# Mutating an antibody Fv against a Parabacteroides nucleotidyltransferase domain protein

The starting design was an antibody Fv that had no reliably predicted position on its target, a nucleotidyltransferase domain protein from Parabacteroides. All structures and outcomes here were computed, and none was measured in an experiment.

Target sequence: MRTKEECTKLINSYKQKLQQEYGIRSLRILGSMARNEQTENSDVDICIEAEPTGLIRFAGLKRFFEELLGCSVDLVRFNDNMDSFFKKQIEKDGFFVF

Starting design: VH: EVKLEESGGGLVQPGGSMKLSCAASGFTFSSYFMDWVRQSPEKGLEWVAEIGVKGNNYAIHYAESVKGRFTVSRDDSKSSVYLQMNSLRAEDTGIYYCSGAGRQYWGQGTLVTVSA VL: QVVLTQSPGIMSASPGEKVTITCSASSSVEFFYWFQQKPGTSPKLWIYSASLLKSGVPARFRGSGSGTSYSLTISRMEAEDAATYYCQQASFGTSTFGGGTKLEIK

Predicted structure:
């Protein structure tokens, strides 16, 4: 099982590409991994702030992280229109990678 | 210790069929994508197929050279990945490896020879 | 499909000599890897993310490049570095390898 530290290292090895090609402004790990509570069957939960991308770009971004980490990734985009409770949970519990 | 072990290779005639297996241990198999890669003296290493996990609906991709002839599958309860090869051709001859966890783990390979 | 062209196909180097192996891609790639393979063994992941050394890889190895042009450099050749090196790219679920570079010790 990959740790939060391993995922952070892998993601940051592509930080410039993620920022420049995908328009990502910030990236957080969420959920059990952010709390160091991940199990062997846990998905990696990632939340991004990014320029709006078409449906194809967002789908490609999920696949990008899955290839990078070699496992299933749940990807959500942080935005002003999201549920305020969910937004607060992300702001409280999210672990910034960059 | 992580271990991947391929089996099922051997001699087969052109047009024939063969099924390869790869048994995994020492890591959480169900969490990681798995790949088949083959190797021959003429072509070197050649990626063949990838199969995902439950979280991405077991998404499958094939190299163009095998699409329509090969079928990759996995059984998470047995920690195993499989490659069903049909309509085999001489150019399919090679050593077939399974690989996983972001290219970190490789088996020893199993030899497939397609010859008249 | 992205074609990776490795150069040279075969080369020899003396101990202590600097070695550079190149890999060029027909179009930009998402992920880039190098593998080392010795006769009778499986490939080993050597360099990932174009430039990060896998654990246990000697510090004399360096990976570099972006876009369509990548290289593997050994600052000072050692006898144990004699092997075949393969580059690999992956993009959106598909992947290709380069043709390999056989590196021999003089």
């Amino acid at each position: 099982m990959r740790t939060k530290e391993e995922c952070t290292k892998l993601i940051n090895s592509y930080k410039q590409k993620l920022q420049q090609e995908y328009g990502i402004r910030s990236l957080r790990i969420l959920g059990s991994m952010a709390r160091n509570e991940q199990t062997e069957n846990s998905d990696v939960d990632i939340c991004i702030e990014a320029e709006p991308t078409g449906l194809i770009r967002f789908a490609g971004l999920k696949r990008f992280f899955e290839e990078l980490l070699g496992c299933s990734v749940d990807l959500v985009r942080f935005n002003d229109n999201m549920d305020s409770f969910f937004k607060k949970q992300i702001e409280k519990d999210g672990f910034f990678v960059f | 210790e992580v271990k991947l072990e391929e089996s099922g290779g051997g001699l087969v005639q052109p047009g024939g069929s063969m099924k390869l297996s790869c048994a995994a241990s020492g890591f959480t198999f169900s969490s990681y994508f798995m790949d088949w890669v083959r190797q021959s003296p003429e072509k070197g290493l050649e990626w063949v197929a990838e199969i995902g996990v439950k979280g991405n609906n077991y998404a499958i991709h094939y190299a163009e050279s095998v699409k329509g002839r090969f079928t990759v599958s996995r059984d998470d309860s047995k920690s195993s990945v499989y490659l069903q090869m049909n309509s085999l051709r001489a150019e399919d001859t090679g050593i077939y490896y399974c690989s996983g966890a972001g290219r970190q783990y490789w088996g020893q390979g199993t030899l497939v020879t397609v010859s008249a | 499909q992205v074609v990776l062209t490795q150069s040279p196909g075969i080369m020899s180097a003396s101990p202590g000599e600097k070695v550079t192996i190149t890999c060029s891609a027909s179009s930009s790639v998402e992920f880039f890897y190098w593998f080392q393979q010795k006769p009778g063994t499986s490939p080993k992941l050597w360099i990932y993310s174009a430039s990060l050394l896998k654990s246990g890889v000697p510090a004399r190895f360096r990976g570099s490049g972006s876009g369509t042009s990548y290289s593997l450099t050994i600052s000072r050749m050692e006898a144990e570095d004699a092997a075949t090196y393969y580059c690999q790219q992956a993009s959106f679920g598909t992947s290709t390898f380069g043709g390999g570079t056989k590196l021999e010790i003089k």

Binder residues are marked HC for the heavy chain or LC for the light chain, and are numbered sequentially along each chain rather than by an antibody scheme. Each design was made from, and compared with, the best one so far, called the reference. The starting design was the first reference.

Design 1. The mutation was F to S at LC position 31, in CDR-L1. Predicted binding was worse than that of the reference. Serine replaced a large aromatic ring with a small hydroxyl group, which may have removed useful nonpolar surface. Neither design had a dependable pose, so no contact could confirm this. The phenylalanine stayed.

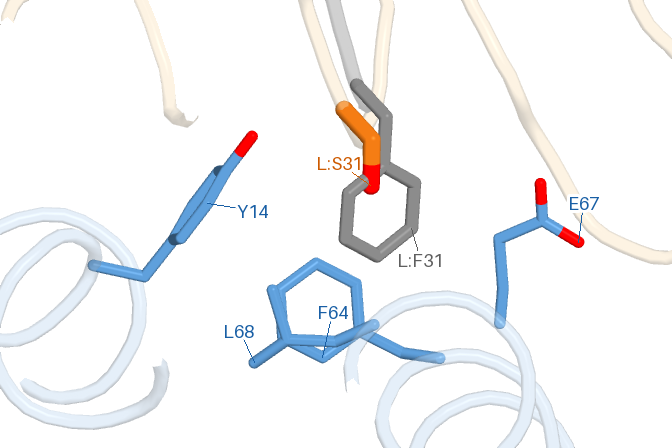
F to S at LC position 31, with the old side chain in gray, the new one in orange, and target Y14, F64, E67 and L68 in blue. Only one of the repeated predictions is pictured each time, with dashes for its possible hydrogen bonds; some don't hold up in repeat predictions, and the text doesn't count them.

Design 2. This design paired G to L at HC position 55, in CDR-H2, with Y to K at LC position 48, in the framework. The pair was computed to be unfavorable for binding and was left behind. One mutation added bulk to a flexible loop position, and the other traded a ring for a positive charge. With no settled pose before or after, neither could be singled out.

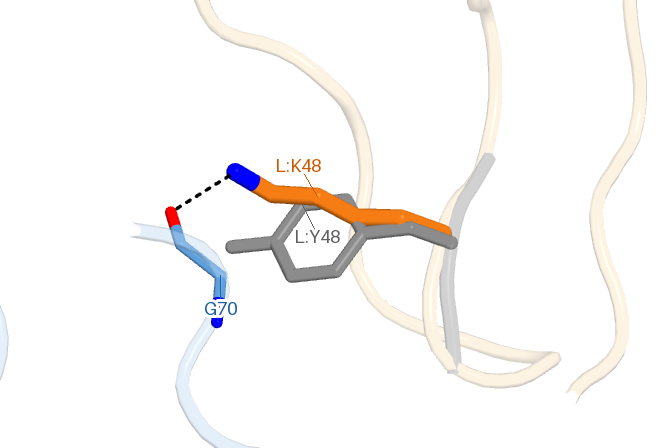
Y to K at LC position 48 with target G70, the old binder laid onto the new pose.

Design 3. For Y to L at HC position 32, in CDR-H1, predicted affinity declined from the reference. Leucine kept some hydrophobic bulk but gave up tyrosine's flat ring and hydroxyl. The binder's placement remained uncertain, so contacts offered no explanation, and the tyrosine was retained.

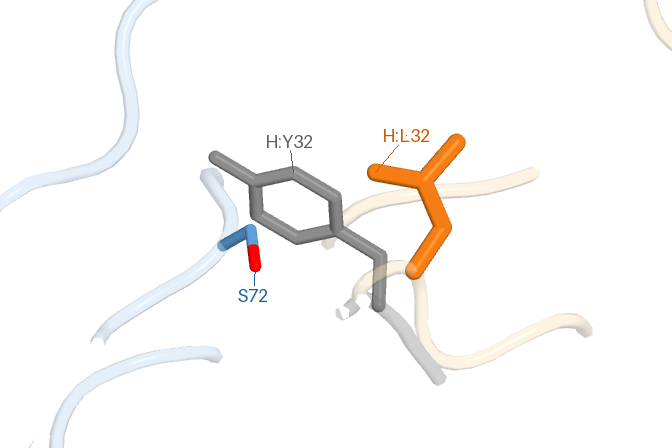
Y to L at HC position 32 with target S72, the old binder laid onto the new pose.

Design 4. The variant with A to Q at HC position 101, in CDR-H3, was a keeper, predicted to bind the target better. The binder now had a credible pose, in which the glutamine just grazed target R2. A longer polar side chain could plausibly suit the surroundings of an arginine, though so light a contact hardly explained the gain. This became the reference.

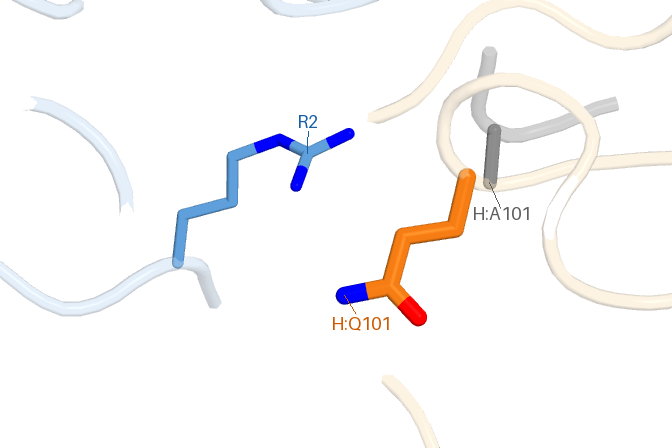
A to Q at HC position 101, shown with target R2.

Design 5. Carrying G to P at HC position 102, in CDR-H3, the Fv was expected to be a far weaker binder than the reference. The glycine had brushed target R2, and with proline the pose became uncertain. Proline restricts the backbone and lacks an amide hydrogen, so it may have imposed a loop shape that the rest of this particular interface could not support. The reference was unchanged.

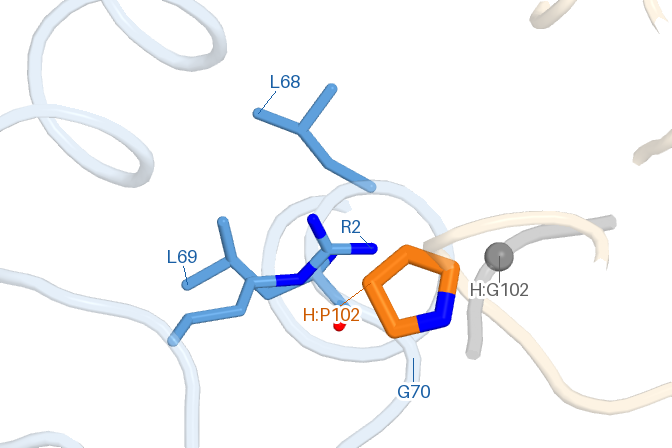
G to P at HC position 102 with target R2, L68, L69 and G70, the variant laid onto the earlier pose.

Design 6. With G to N at HC position 55 and L to F at LC position 52, in CDR-L2, modelled binding deteriorated sharply versus the reference. The backbone of HC G55 had hydrogen-bonded to target S72, and LC L52 had rested against target S13. With both residues enlarged, the binder could no longer be placed reliably. This design alone could not divide the blame, and it was discarded.

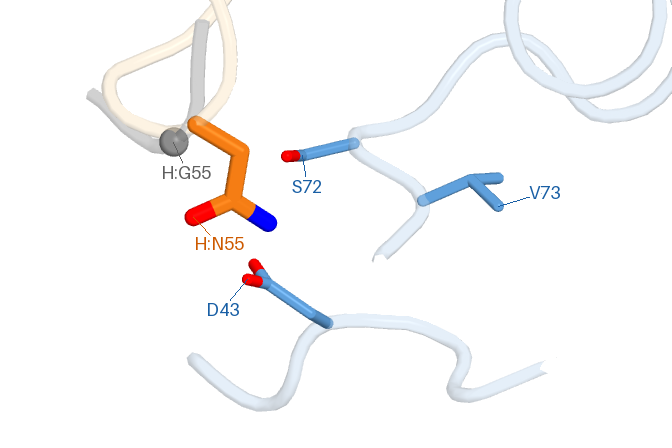
G to N at HC position 55 with target D43, S72 and V73, the variant laid onto the earlier pose.

Design 7. After G to N at HC position 55 alone, predicted binding was worse than that of the reference, which stayed in place. The glycine's backbone hydrogen bond to target S72 again gave way to an uncertain pose, perhaps because the loop needed glycine's flexibility in this setting. The decline was smaller than in design 6, suggesting that the LC mutation had added to the cost there.

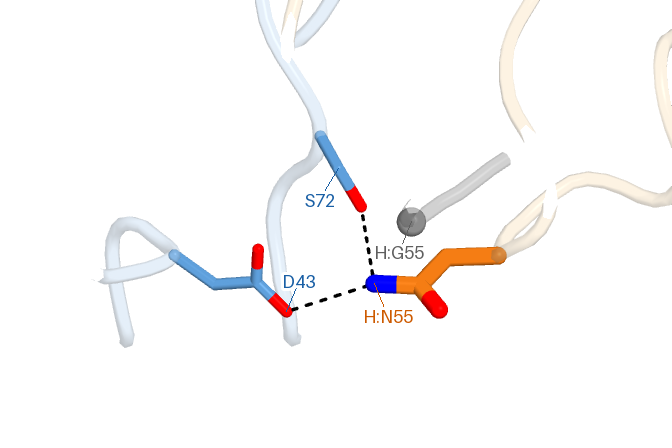
G to N at HC position 55, shown with target D43 and S72.

Design 8. This design combined G to R at HC position 52, in CDR-H2, with G to P at HC position 102. The combination was predicted to be favorable and became the reference. HC G52 had made no consistent contact, whereas the arginine formed a salt bridge with E67 on a target helix. HC P102 lightly touched target L68 and G70 as well as R2. Nearby, HC N56 gained a hydrogen bond to target E66, while HC G55 lost its bond to target S72. Only the arginine separated this design from design 5, so its salt bridge probably anchored a pose that could accommodate the proline. Whether the proline itself helped remained unknown.

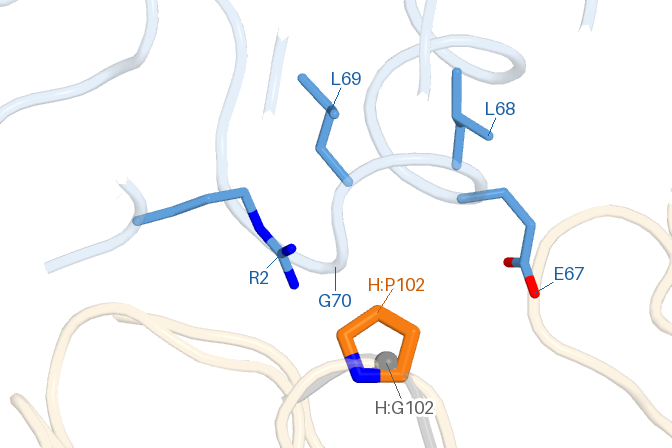
G to P at HC position 102, shown with target R2, E67, L68, L69 and G70.

Design 9. For R to F at HC position 52, computed affinity fell far below the reference. The salt bridge with target E67 was gone, and no trustworthy pose remained. Phenylalanine is large but uncharged, which suggested that this acidic patch called for a positive charge and that bulk was no substitute. The arginine stayed.

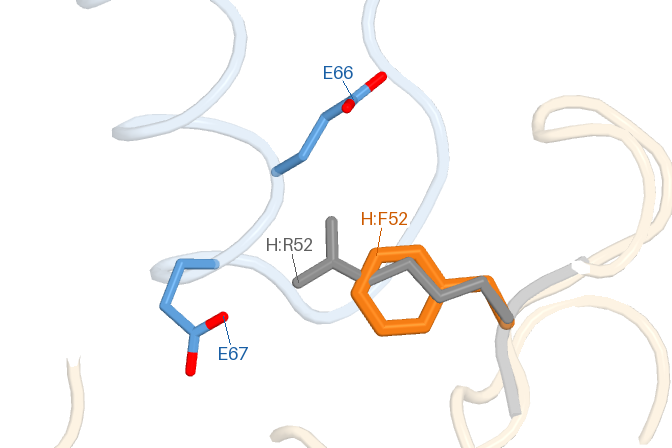
R to F at HC position 52 with target E66 and E67, the variant laid onto the earlier pose.

Design 10. The variant with T to D at HC position 28, in CDR-H1, and R to G at HC position 52 was dropped, as it was predicted to bind far worse. HC T28 had lain against target E40, and HC R52 had paired with target E67, but the variant had no clear placement. An aspartate beside a glutamate could be repulsive. However, design 5 had the same sequence apart from that aspartate and also fared badly, so losing the arginine may have been enough.

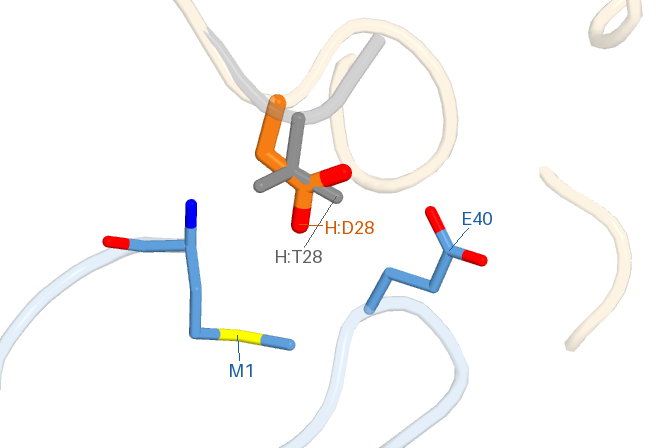
T to D at HC position 28 with target M1 and E40, the variant laid onto the earlier pose.

Design 11. Carrying L to F at LC position 52, the Fv was predicted to be a far stronger binder than the reference, and replaced it. The phenylalanine sat against target S13, as the leucine had. The new contacts appeared elsewhere: HC S31 made a backbone hydrogen bond to target R2, and LC E30 settled against target K17 and F64. The broad ring may have seated the whole Fv better along the target helix. The same mutation had been part of the steep loss in design 6, so its value probably depended on the surrounding interface.

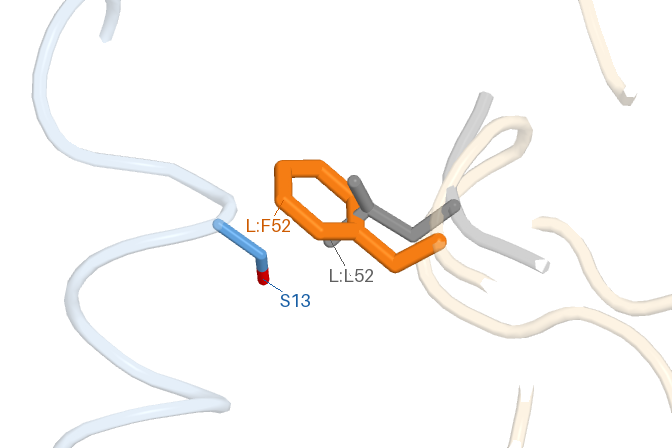
L to F at LC position 52, shown with target S13.

Design 12. With N to G at HC position 56, in CDR-H2, and F to H at LC position 52, modelled binding deteriorated greatly versus the reference. HC N56 had hydrogen-bonded to target E66 and LC F52 had leaned on target S13, but afterward the pose was unresolved. Glycine removed a side-chain amide, and histidine offered a smaller, more polar ring. Either could have mattered, and neither was kept.

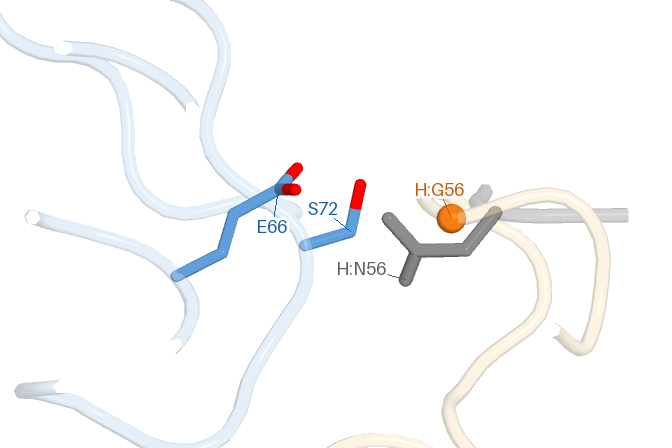
N to G at HC position 56 with target E66 and S72, the variant laid onto the earlier pose.

Design 13. After S to F at HC position 30, in CDR-H1, and G to N at HC position 55, predicted binding was better than that of the reference. Both were carried forward. HC position 30 exchanged a hydrogen bond to target N41 for packing against target E40 and S42. HC position 55, which had only skimmed target S72, now hydrogen-bonded to target S42 and D43. HC T28 moved from target E40 to M1, HC S31 gained contact with target S42, and HC P102 with target L69, while LC E30 lost its packing against target K17. Both new side chains engaged the same target loop, and neither could take sole credit. Since the asparagine had hurt in design 7, its fit seemed to depend on other mutations.

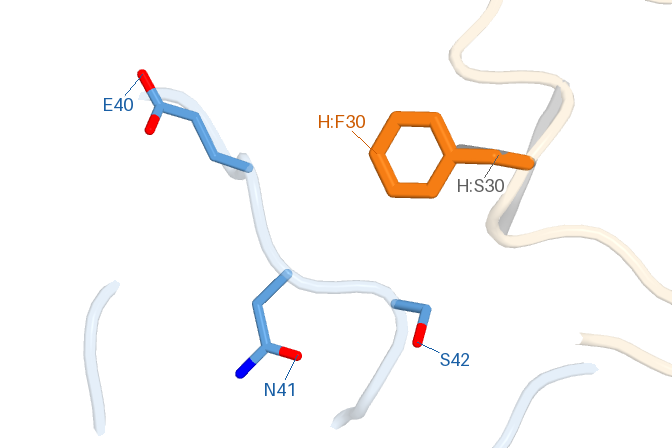
S to F at HC position 30, shown with target E40, N41 and S42.

Design 14. The mutation N to L at HC position 56 was computed to be unfavorable and was not kept. Leucine lay against target E66 and S72 but could not reproduce asparagine's hydrogen bond to E66. HC R52 also lost a salt bridge with target E66, HC F33 its contact with target S72, and HC P102 its contact with target L69. A polar amide apparently suited this acidic spot better than a hydrocarbon of similar size.

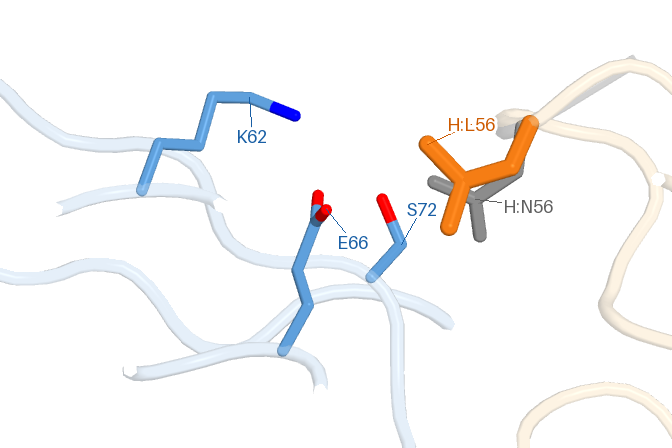
N to L at HC position 56, shown with target K62, E66 and S72.

Design 15. For F to M at HC position 33, in CDR-H1, predicted affinity declined steeply from the reference. The phenylalanine had nestled against target E66, G70, C71 and S72, with a hydrogen bond between its backbone and that of G70. With methionine, no convincing pose emerged. A flexible chain probably could not replace the rigid, flat surface that supported this close approach, and the ring stayed.

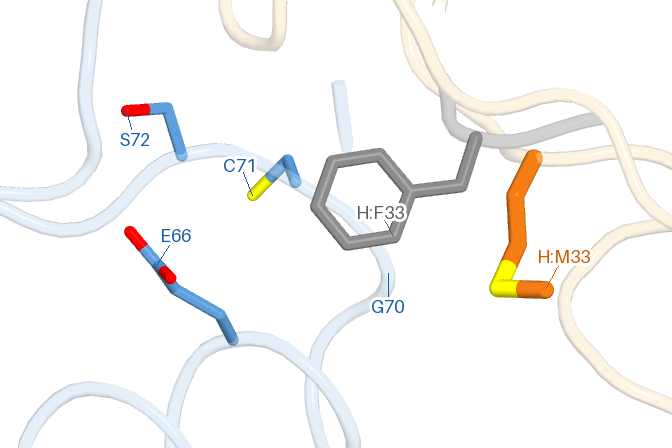
F to M at HC position 33, shown with target E66, G70, C71 and S72.

Design 16. The variant with A to E at LC position 90, in CDR-L3, was one to drop, predicted to bind far worse. The alanine had been in faint contact with target E67, whereas the glutamate found no stable partner and the pose shifted. HC T28 lost contact with target M1, and HC F33 with target S72. The shift also separated HC E50 from the like-charged target E67, but that did not compensate. Repulsion between the new glutamate and target E67 was a plausible cause.

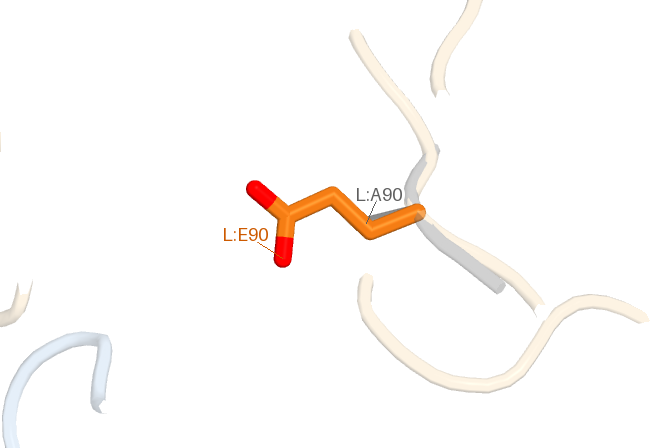
A to E at LC position 90, with the old binder laid onto the new pose.

The best design overall was design 13, which had a confidently modelled interface and was predicted to bind far better than the start. Its HC carried S to F at position 30, G to R at position 52, G to N at position 55, A to Q at position 101 and G to P at position 102. Its LC carried L to F at position 52.

Final design: VH: EVKLEESGGGLVQPGGSMKLSCAASGFTFFSYFMDWVRQSPEKGLEWVAEIRVKNNNYAIHYAESVKGRFTVSRDDSKSSVYLQMNSLRAEDTGIYYCSGQPRQYWGQGTLVTVSA VL: QVVLTQSPGIMSASPGEKVTITCSASSSVEFFYWFQQKPGTSPKLWIYSASFLKSGVPARFRGSGSGTSYSLTISRMEAEDAATYYCQQASFGTSTFGGGTKLEIK

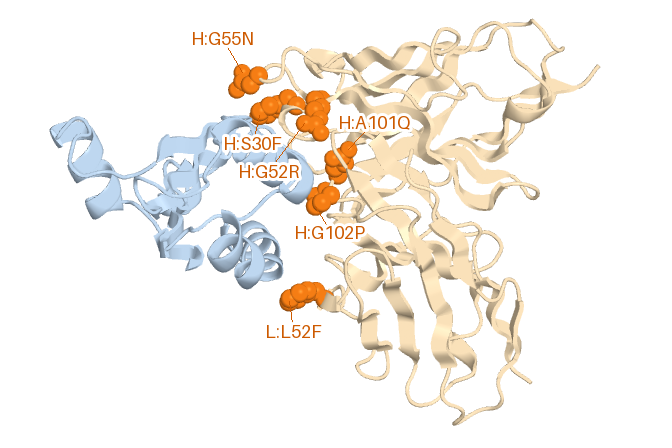
The whole final complex, with the target in pale blue, the binder in pale orange, and side chains that differ from the start as orange spheres.

The predictions favored a binder that met target E66 and E67 with positive charge and hydrogen bonds. Arginine at HC position 52 bridged both, asparagine at HC position 56 bonded to target E66, and HC R103, which was never varied, also paired with target E67.

Around that center, the favored design used aromatic side chains: HC F33 against target G70 to S72, HC Y32 against target R2, LC F52 on target S13, and LC F31 against target Y14, F64 and L68. The target loop from E40 to D43 accepted a ring at HC position 30 together with an amide at HC position 55. Glutamine was preferred to alanine at HC position 101, for reasons the contacts left unclear.

The predictions argued against removing the charge at HC position 52, placing a hydrophobic residue at HC position 56, giving up the interface rings, or adding an acid near target E67. They also favored revisiting rejected mutations, since HC P102, HC N55 and LC F52 each appeared in a losing design and joined a winning one only with the arginine at HC position 52 in place.